Student: The target is ParE, the toxin half of the parDE toxin-antitoxin system, here from Weeksellaceae, and the binder is a nanobody. These are the starting sequences, numbered straight along each chain rather than by an antibody scheme.
Target sequence: MFEIIWENQASEEFLEILEYWNNHNGSNSYSRKLFVEIKEAEELLEKNPEAGSETNFKKVKRLIILDNFSLFYTVSKKENYIYILSIWDNRRNPNLLNFK
Starting nanobody: QVQLQESGGGLVQAGGSLRLSCAVSGSTLDIFVVGWYRQAPGKQREFVASIYEFNFLVYRDSVKGRFTISRDNAKNTVYLQMNSLKPEDTAVYYCNAEVFDKKSGRSFEDYWGQGTQVTVSS

Here is the predicted structure of the unmutated complex.
């Protein structure tokens, strides 16, 4: 079974999403939904790293979560790791997407 | 199944500091988030700060940079360090824990403390 590793960029993006919605809603209501979907996605990837769709970025796959977000990831079969590279709001300009 | 006990409230002059504590006991393994909320008389309860599983820290915009939430796992205690206090921070502060119900897989239970009064004088 693969181990999930969140890269710093993805973790920072997730925090920004939590901060935005907690302030907008005044509660954890949206973060609850997002958390459940992310945990389900992680469990899927741990068992089936190939579940995501191919992307234009070499060796990068994506899963759609909550209709509005893409979880971008790469697989290291040698290490048995899955690196979560970005959690991306699909309503943003796709030309801004990068992995650094 | 989760019990919360707040402490550390009191009277302080504007510009001062207080540290609130929330002692958490009971079945703590499934806690998704512990947070601080506040309620002034005649107003709705409002979010202040939360600490999520995996140490994500989230703040209300009006307190960001002045308040710090933290956790001491050895003591099962969540803290709210409140600096640069203003009269508008006056409220009863409540600790809240949200516990994920693993049997349902999709629902959460809320637990609340009794609250601690914070009063900031000008």
């Amino acid at each position: 079974m693969f181990e999930i590793i969140w890269e710093n960029q993805a973790s920072e993006e997730f925090l920004e999403i939590l901060e935005y919605w907690n302030n907008h809603n005044g509660s954890n209501s949206y973060s609850r939904k997002l958390f459940v979907e992310i945990k389900e996605a992680e469990e899927l990837l741990e068992k089936n790293p190939e579940a995501g769709s191919e992307t234009n970025f070499k060796k990068v796959k994506r899963l759609i979560i909550l209709d509005n977000f893409s979880l971008f990831y790469t697989v290291s079969k040698k290490e048995n790791y899955i690196y979560i590279l970005s959690i991306w709001d699909n309503r943003r300009n796709p030309n801004l997407l990068n992995f650094k | 199944q989760v019990q919360l006990q707040e402490s550390g409230g009191g009277l302080v002059q504007a510009g001062g500091s207080l540290r609130l504590s929330c002692a958490v006991s009971g079945s703590t393994l499934d806690i998704f988030v512990v947070g601080w909320y506040r309620q002034a008389p005649g107003k709705q309860r409002e979010f202040v700060a939360s600490i999520y599983e995996f140490n994500f820290l989230v703040y209300r915009d009006s307190v960001k940079g002045r308040f710090t939430i933290s956790r001491d796992n050895a003591k099962n205690t969540v803290y709210l360090q409140m600096n640069s206090l203003k009269p508008e921070d006056t409220a009863v502060y409540y600790c809240n824990a949200e516990v994920f119900d693993k049997k349902s897989g999709r629902s959460f239970e809320d637990y609340w403390g009794q609250g601690t009064q914070v009063t900031v004088s000008s």
What does the site look like?

Tutor: It covers two helical stretches of the target and the short loop between them. The first stretch offers greasy side chains, Phe14, Leu15 and Leu18, then Glu19, Asn22 and Asn23. The loop brings Ser27 and Asn28. The second mixes charge with grease: Arg32, Lys33, Phe35, Val36, Glu37, Lys39, Glu40 and Glu43. So a binder meets oily patches, polar asparagines and charges of both signs. Structures and rankings alike are computed, the rankings coming from how the modelled complexes score, and nothing here has been measured. Each trial is compared with the parent, the best design so far.

Student: Trial 1 is L57K, in CDR2 of the binder. What was Leu57 doing?

Tutor: Very little: it only grazes the target's Leu15 and Glu19. The swap ranks about level with the parent, so the parent stays. Lys57 still just brushes Leu15. Nearby, the binder's Tyr59 gains a backbone H-bond to Glu19 and Lys64 packs against Glu19, while Asp61 loses a side-chain H-bond to Asn23. The likely reason for the neutral result is that this side chain sits at the edge, where little depends on it.

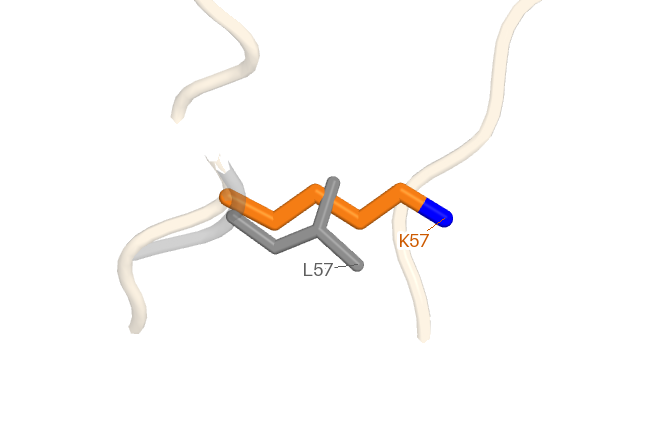
Close-up of L57K, with the old side chain in gray and the new one in orange; target residues are shown in blue in these views, but none is close enough to be drawn here. Each close-up shows one of several predicted models, with close polar atoms joined by dashes; some don't hold up in repeat predictions, and the text doesn't count them.

Student: Trial 2 moves one residue along, to V58H. Does Val58 matter more?

Tutor: It has more contact, lying against the target's Leu18, Glu19 and Asn22. The predicted effect of the swap is negative, and the parent is kept. The model gives no interface for His58 that is firm enough to read. Histidine is bigger and more polar than valine, so it probably suits this snug, partly greasy spot less well.

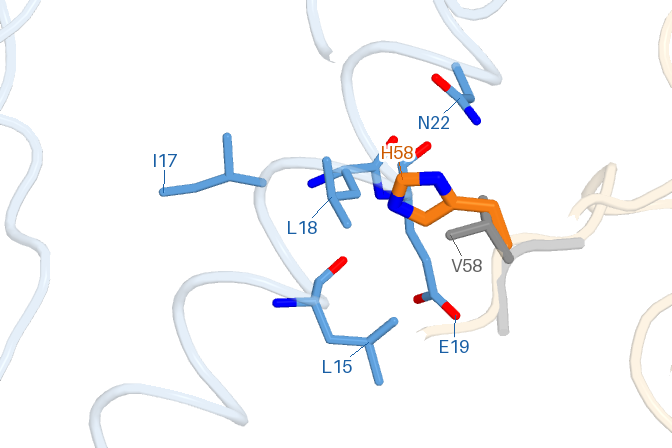
Close-up of V58H, laid onto the earlier design's pose, with target residues Leu15, Ile17, Leu18, Glu19 and Asn22.

Student: Trial 3 goes to CDR3 with F108I. One greasy side chain replaces another. What did the phenylalanine touch?

Tutor: Phe108 packs against the target's Arg32 and Val36. In silico the isoleucine version underperforms, and the parent carries on unchanged. No dependable contacts can be listed for Ile108. Isoleucine is greasy but has no aromatic ring, and a flat ring can rest on both an arginine and a valine, which may be what is missed.

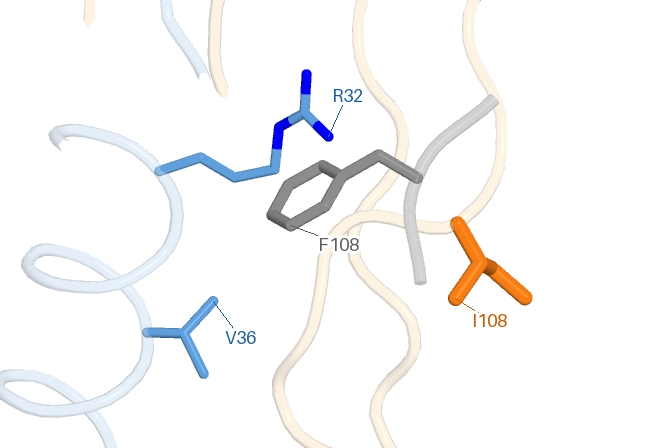
Close-up of F108I beside target residues Arg32 and Val36.

Student: Trial 4 is Y52N, back in CDR2. What does Tyr52 contribute?

Tutor: It does two jobs in the parent: it packs on the target's Leu18 and makes H-bonds to Asn22, Asn28 and Ser31. The swap brings a large predicted loss, so it is not carried forward. The modelled complex is too uncertain to say where Asn52 goes. Asparagine is polar but small and has no ring, so it probably cannot fill the space the tyrosine covered.

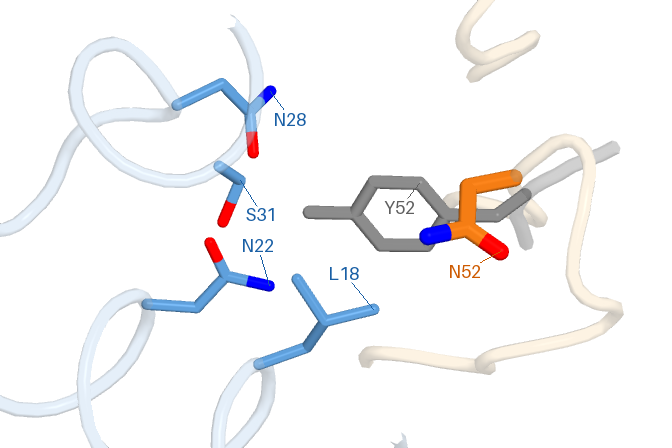
Close-up of Y52N with target residues Leu18, Asn22, Asn28 and Ser31.

Student: Trial 5 returns to Phe108, this time with F108H. Histidine does keep a ring.

Tutor: The starting contacts are the same, Arg32 and Val36 on the target. F108H ranks far worse than the parent, which stays in place. Again the prediction settles on no trustworthy interface. Histidine's ring is polar and can carry positive charge, a likely handicap beside Arg32 and Val36. Taken with F108I, this suggests the position wants a side chain that is both aromatic and greasy.

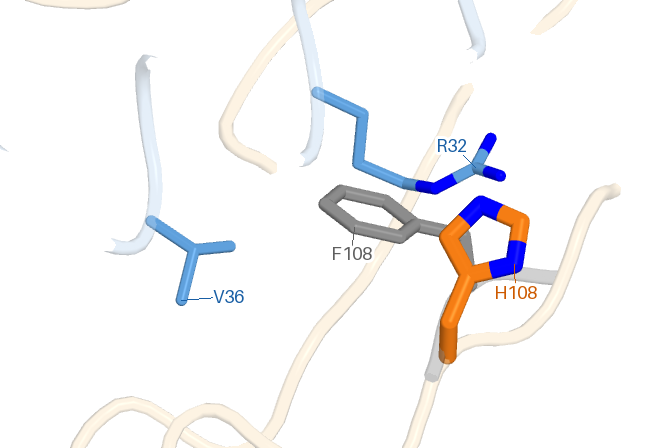
Close-up of F108H beside target residues Arg32 and Val36.

Student: Trial 6 makes two swaps at once, Y52R + F54Y. What do those residues do in the parent?

Tutor: Tyr52 has the Leu18 packing and the H-bonds to Asn22, Asn28 and Ser31 already described. Phe54 merely skims the target's Phe35 and Lys39. Together the swaps give a large predicted loss, and neither is kept. Neither new side chain has a position that can be relied on. Arginine is long and charged, a doubtful replacement for a ring against Leu18, but the trial can't divide the blame between the two swaps.

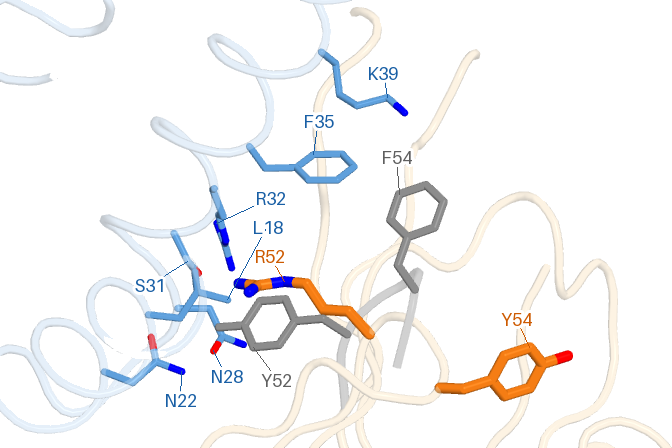
Close-up of Y52R + F54Y, laid onto the earlier design's pose, with target residues Leu18, Asn22, Asn28, Ser31, Arg32, Phe35 and Lys39.

Student: Trial 7 is F56K, also in CDR2. Where does Phe56 sit?

Tutor: On the greasy face of the first helical stretch, against the target's Ser11, Phe14, Leu15 and Leu18. Lysine there ranks worse, and the parent survives. The model offers no clear placement for Lys56. The probable reason is simple: a charged side chain gains little among oily neighbours and gives up the packing of the ring.

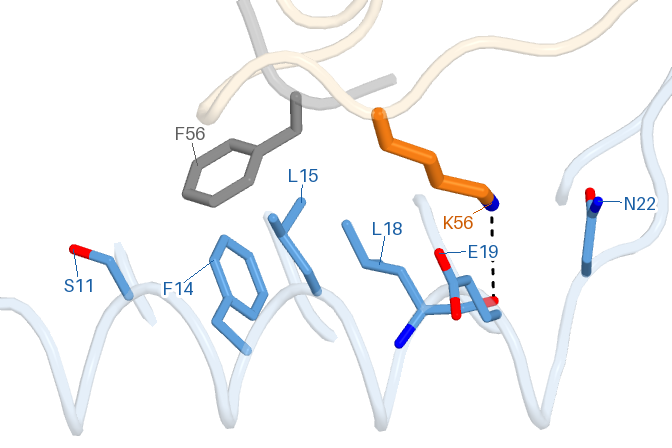
Close-up of F56K with target residues Ser11, Phe14, Leu15, Leu18, Glu19 and Asn22.

Student: Trial 8 is L57F + V58F, so two neighbours both become phenylalanine.

Tutor: Leu57 grazes Leu15 and Glu19, while Val58 packs on Leu18, Glu19 and Asn22. The pair falls far behind the parent in the predicted ranking and is dropped. No settled contacts emerge for either ring. Two large side chains in a row may be too bulky for the space valine fits, though which of them does the harm is not isolated.

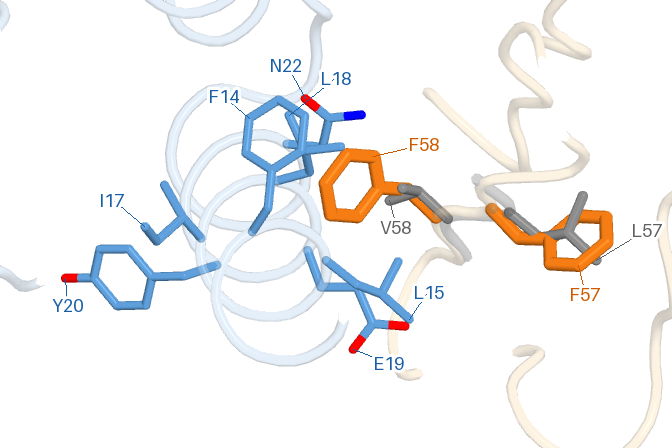
Close-up of L57F + V58F, laid onto the earlier design's pose, with target residues Phe14, Leu15, Ile17, Leu18, Glu19, Tyr20 and Asn22.

Student: Trial 9 is D110E, near the end of CDR3. The charge stays and the side chain grows by one carbon.

Tutor: Asp110 forms a salt bridge with the target's Arg32. The longer acid outperforms it in silico, so D110E becomes the new parent. In this model Glu110 itself only brushes Arg32, while the binder's Glu98 now packs on that same arginine. Perhaps the two acids share Arg32 better this way, but the contacts alone don't clearly explain the gain.

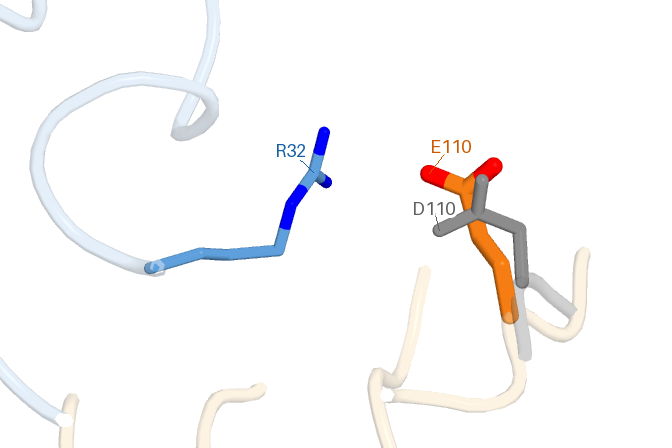
Close-up of D110E beside target residue Arg32.

Student: Trial 10 is S50H, at the start of CDR2. Is Ser50 in contact?

Tutor: Only lightly, with the target's Asn22 and Asn28. The predicted effect of histidine is negative, and the D110E parent stays. The whole pose shifts: His50 finds no lasting partner, Phe47 leaves Asn22 and Gly26, and Tyr52 loses its H-bond to Ser31. In exchange, Asp30 reaches Phe35 and Lys39, and Phe54 reaches Trp6. A larger side chain at this tight position probably pushes the binder out of place.

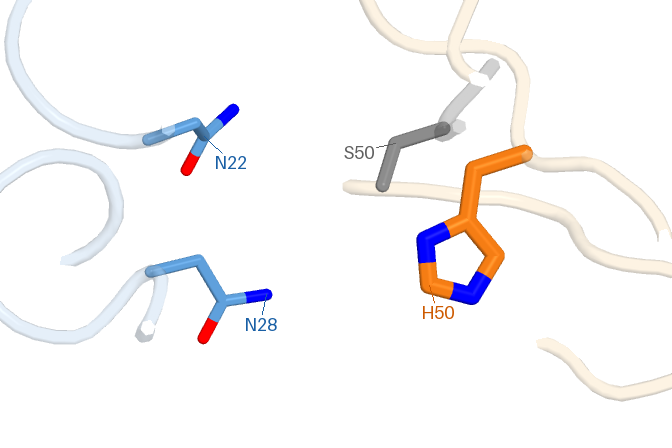
Close-up of S50H with target residues Asn22 and Asn28.

Student: Trial 11 pairs V33L, in CDR1, with Y52F. The second removes a hydroxyl that was making H-bonds.

Tutor: Yes. In this parent Tyr52 packs on the target's Leu18, Ser31 and Phe35 and H-bonds to Asn22, Asn28 and Ser31, while Val33 just touches Asn28. The pair ranks better, and both swaps go into the new parent. Phe52 keeps all the packing but loses the H-bonds, and Leu33 now packs properly on Asn28. Around them, Phe32 moves from Arg32 to Val36, Tyr37 H-bonds to the backbone of Asn28, and Phe47 pairs backbone to backbone with Gly26. It seems the ring at 52 matters more than its hydroxyl, but the gain belongs to the pair.

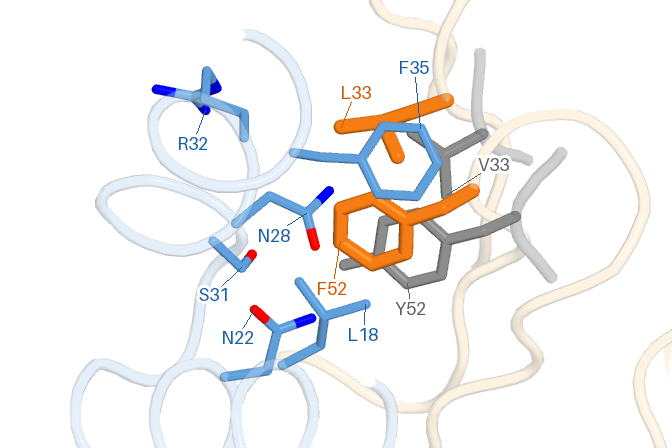
Close-up of V33L + Y52F with target residues Leu18, Asn22, Asn28, Ser31, Arg32 and Phe35.

Student: Trial 12 is F32L + R106Y, one swap in CDR1 and one in CDR3.

Tutor: Phe32 packs on the target's Phe35 and Val36, and Arg106 makes salt bridges with Glu37 and Glu40. The double swap is a predicted loss, so the parent holds. Leu32 keeps Phe35 but not Val36. Tyr106 packs on Val36 and Glu40 and H-bonds to Glu43. Tyrosine's new contacts may not make up for the lost positive charge beside those acids, though this trial alone can't say which swap hurts.

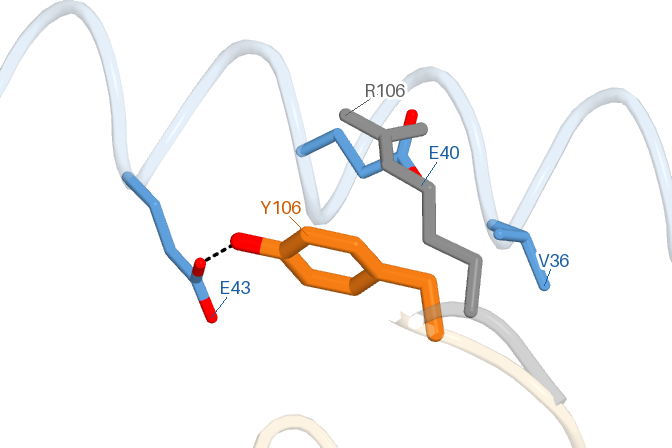
Close-up of R106Y from the double swap, with the old binder laid onto the new pose and target residues Val36, Glu40 and Glu43.

Student: Trial 13 also touches Arg106, with L33W + R106I.

Tutor: Leu33 packs on Asn28, and Arg106 has its salt bridges to Glu37 and Glu40. This combination ranks far worse, and the parent is unchanged. The prediction is too unsure to place either new residue. Isoleucine cannot answer the two glutamates' charge, and tryptophan is much larger than leucine. Either could plausibly be to blame.

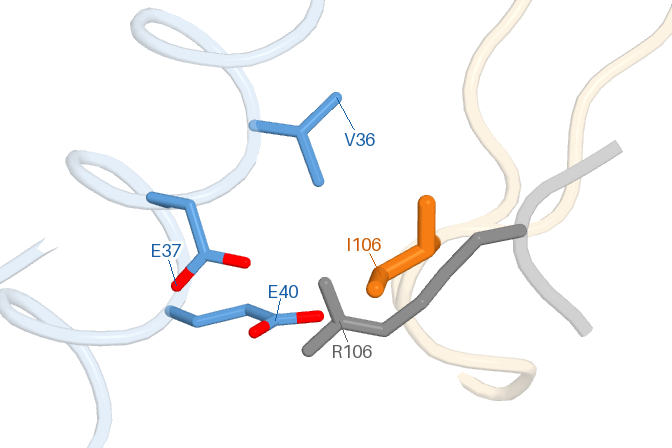
Close-up of R106I from the double swap, with target residues Val36, Glu37 and Glu40.

Student: Trial 14 is F100Y in CDR3, which adds a hydroxyl to a ring.

Tutor: Phe100 packs on the target's Val36. Tyrosine brings a predicted gain, and F100Y joins the parent. Tyr100 keeps the Val36 contact, while elsewhere Phe32 packs on Arg32 again and Phe108 reaches Lys33. The ring is preserved and its polar end may suit the charged surroundings, but no new contact from the hydroxyl itself accounts for the improvement.

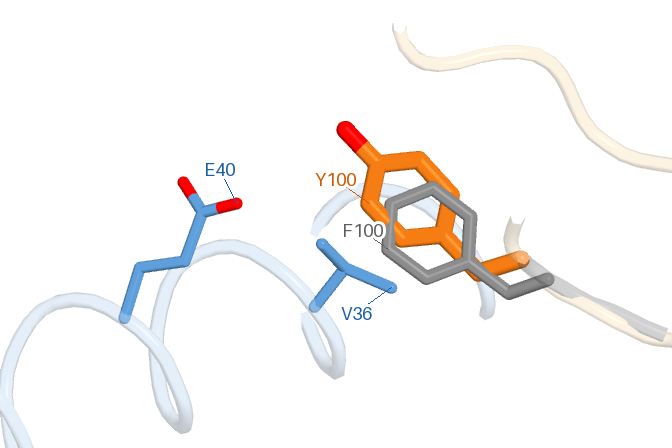
Close-up of F100Y with target residues Val36 and Glu40.

Student: Trial 15 is K103D, a full charge reversal in CDR3.

Tutor: Lys103 has no lasting contact with the target. The result is neutral, roughly level with the parent, so nothing changes. Asp103 finds no partner either. With the side chain away from the target, its charge probably has little to act on.

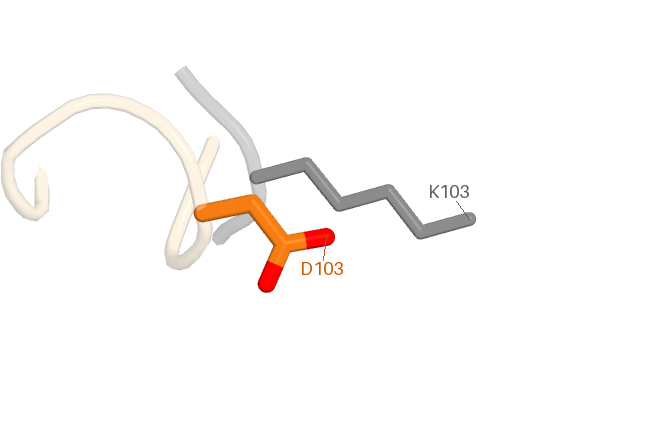
Close-up of K103D, where no target residue is close enough to be drawn.

Student: Trial 16 is L29S, in CDR1. Does Leu29 touch the target?

Tutor: Not in any lasting way. Even so, serine ranks far worse, and the parent stays. The pose moves: Ser29 brushes Lys39, Phe32 trades Val36 for Asn28 and Ser31, and Phe52 also leans on Asn28. Leu33 loses Asn28, and Tyr37 loses Ser27. Leu29 may be a greasy prop that holds CDR1 in shape, so its effect would be indirect.

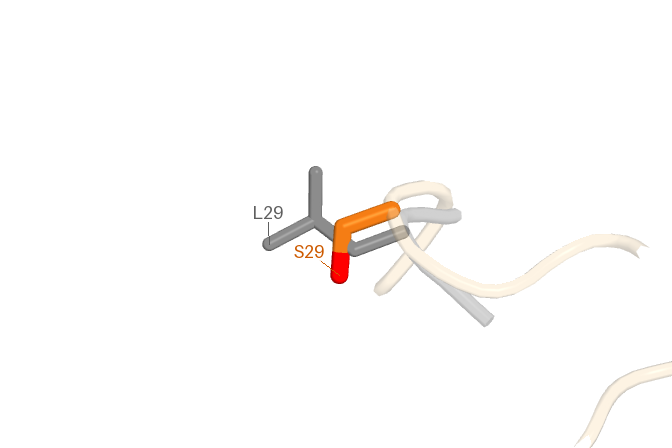
Close-up of L29S, with the old binder laid onto the new pose and no target residue close enough to be drawn.

Student: Trial 17 is N96W, at the start of CDR3.

Tutor: Asn96 makes only slight contact with the target's Asn28. The swap is a large predicted loss and is left behind. Trp96 has no reliable placement. The likely problem is size, since tryptophan needs far more room than asparagine.

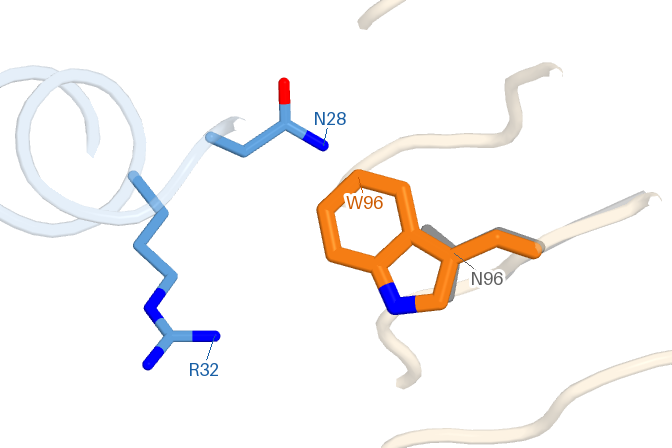
Close-up of N96W, laid onto the earlier design's pose, with target residues Asn28 and Arg32.

Student: Trial 18 is L33F + S50I. Both positions have come up before.

Tutor: In this parent Leu33 packs on Asn28 and Ser50 H-bonds to the same asparagine. The pair underperforms in silico by a wide margin, and the parent is retained. Neither new side chain settles convincingly. Isoleucine cannot replace serine's H-bond, and both newcomers are larger, but the two effects aren't separated.

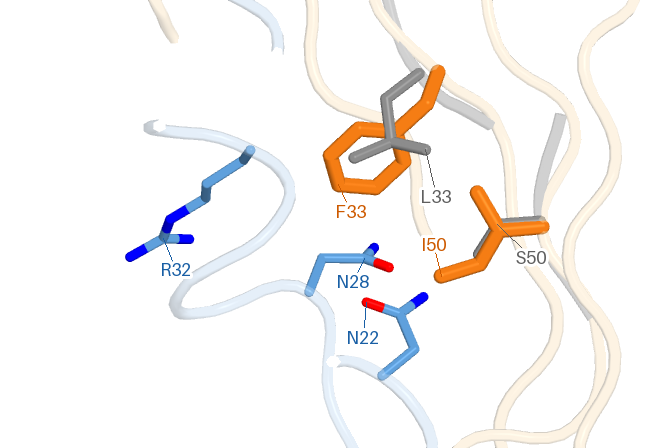
Close-up of L33F + S50I, laid onto the earlier design's pose, with target residues Asn22, Asn28 and Arg32.

Student: Trial 19 is F32L, this time by itself.

Tutor: Phe32 packs on the target's Arg32, Phe35 and Val36. Leucine ranks about the same, so the parent is not replaced. Leu32 touches the same three residues, which suggests a greasy side chain is enough here and a ring is not essential. It also hints that R106Y caused most of the loss in trial 12, although the parent was different then.

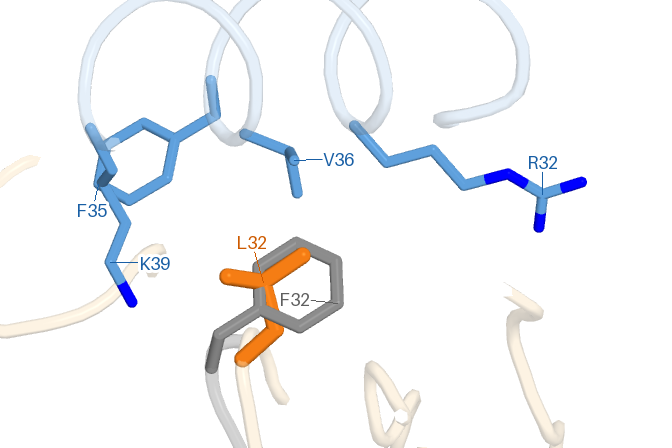
Close-up of F32L with target residues Arg32, Phe35, Val36 and Lys39.

Student: So which design ends up best?

Tutor: The parent set in trial 14. It carries V33L, Y52F, F100Y and D110E, and it ranks far better than the start.
Final nanobody: QVQLQESGGGLVQAGGSLRLSCAVSGSTLDIFLVGWYRQAPGKQREFVASIFEFNFLVYRDSVKGRFTISRDNAKNTVYLQMNSLKPEDTAVYYCNAEVYDKKSGRSFEEYWGQGTQVTVSS

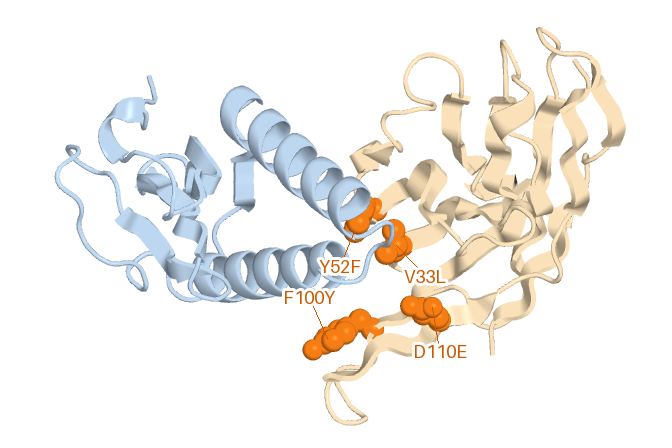
The whole final complex, with the target in pale blue, the binder in pale orange, and the side chains that differ from the start as orange spheres.

Student: What does this target want from a binder?

Tutor: The predictions favor grease on the oily patches. Phe56 suits Phe14, Leu15 and Leu18, and lysine there ranks worse. Position 58 favors a compact greasy residue such as valine: histidine loses, and phenylalanine loses heavily, though only alongside L57F. Position 52 favors a ring, since asparagine fails badly, arginine fails in a pair, and phenylalanine is part of a winning pair.

In CDR3, keep Phe108 over Arg32, Lys33 and Val36, because neither isoleucine nor histidine replaces it. Tyrosine is preferred to phenylalanine at 100, against Val36.

Charges should be matched. Glu98 and Glu110 both form salt bridges with Arg32 in the final model, and glutamate beats aspartate at 110. Arg106 faces Glu37 and Glu40, and both attempts to replace it lose, though each came with a second swap.

Around Asn28, avoid bulk. Ser50 is small and H-bonds to it; histidine loses there, and isoleucine loses in a pair. Leu33 belongs to a winning pair, while tryptophan and phenylalanine at 33 appear only in losing ones. Asn96 is best left alone, as is Leu29, which seems to matter without touching the target.

There is freedom too: L57K, K103D and F32L are all close to neutral. Whether any of these designs really binds is still unknown.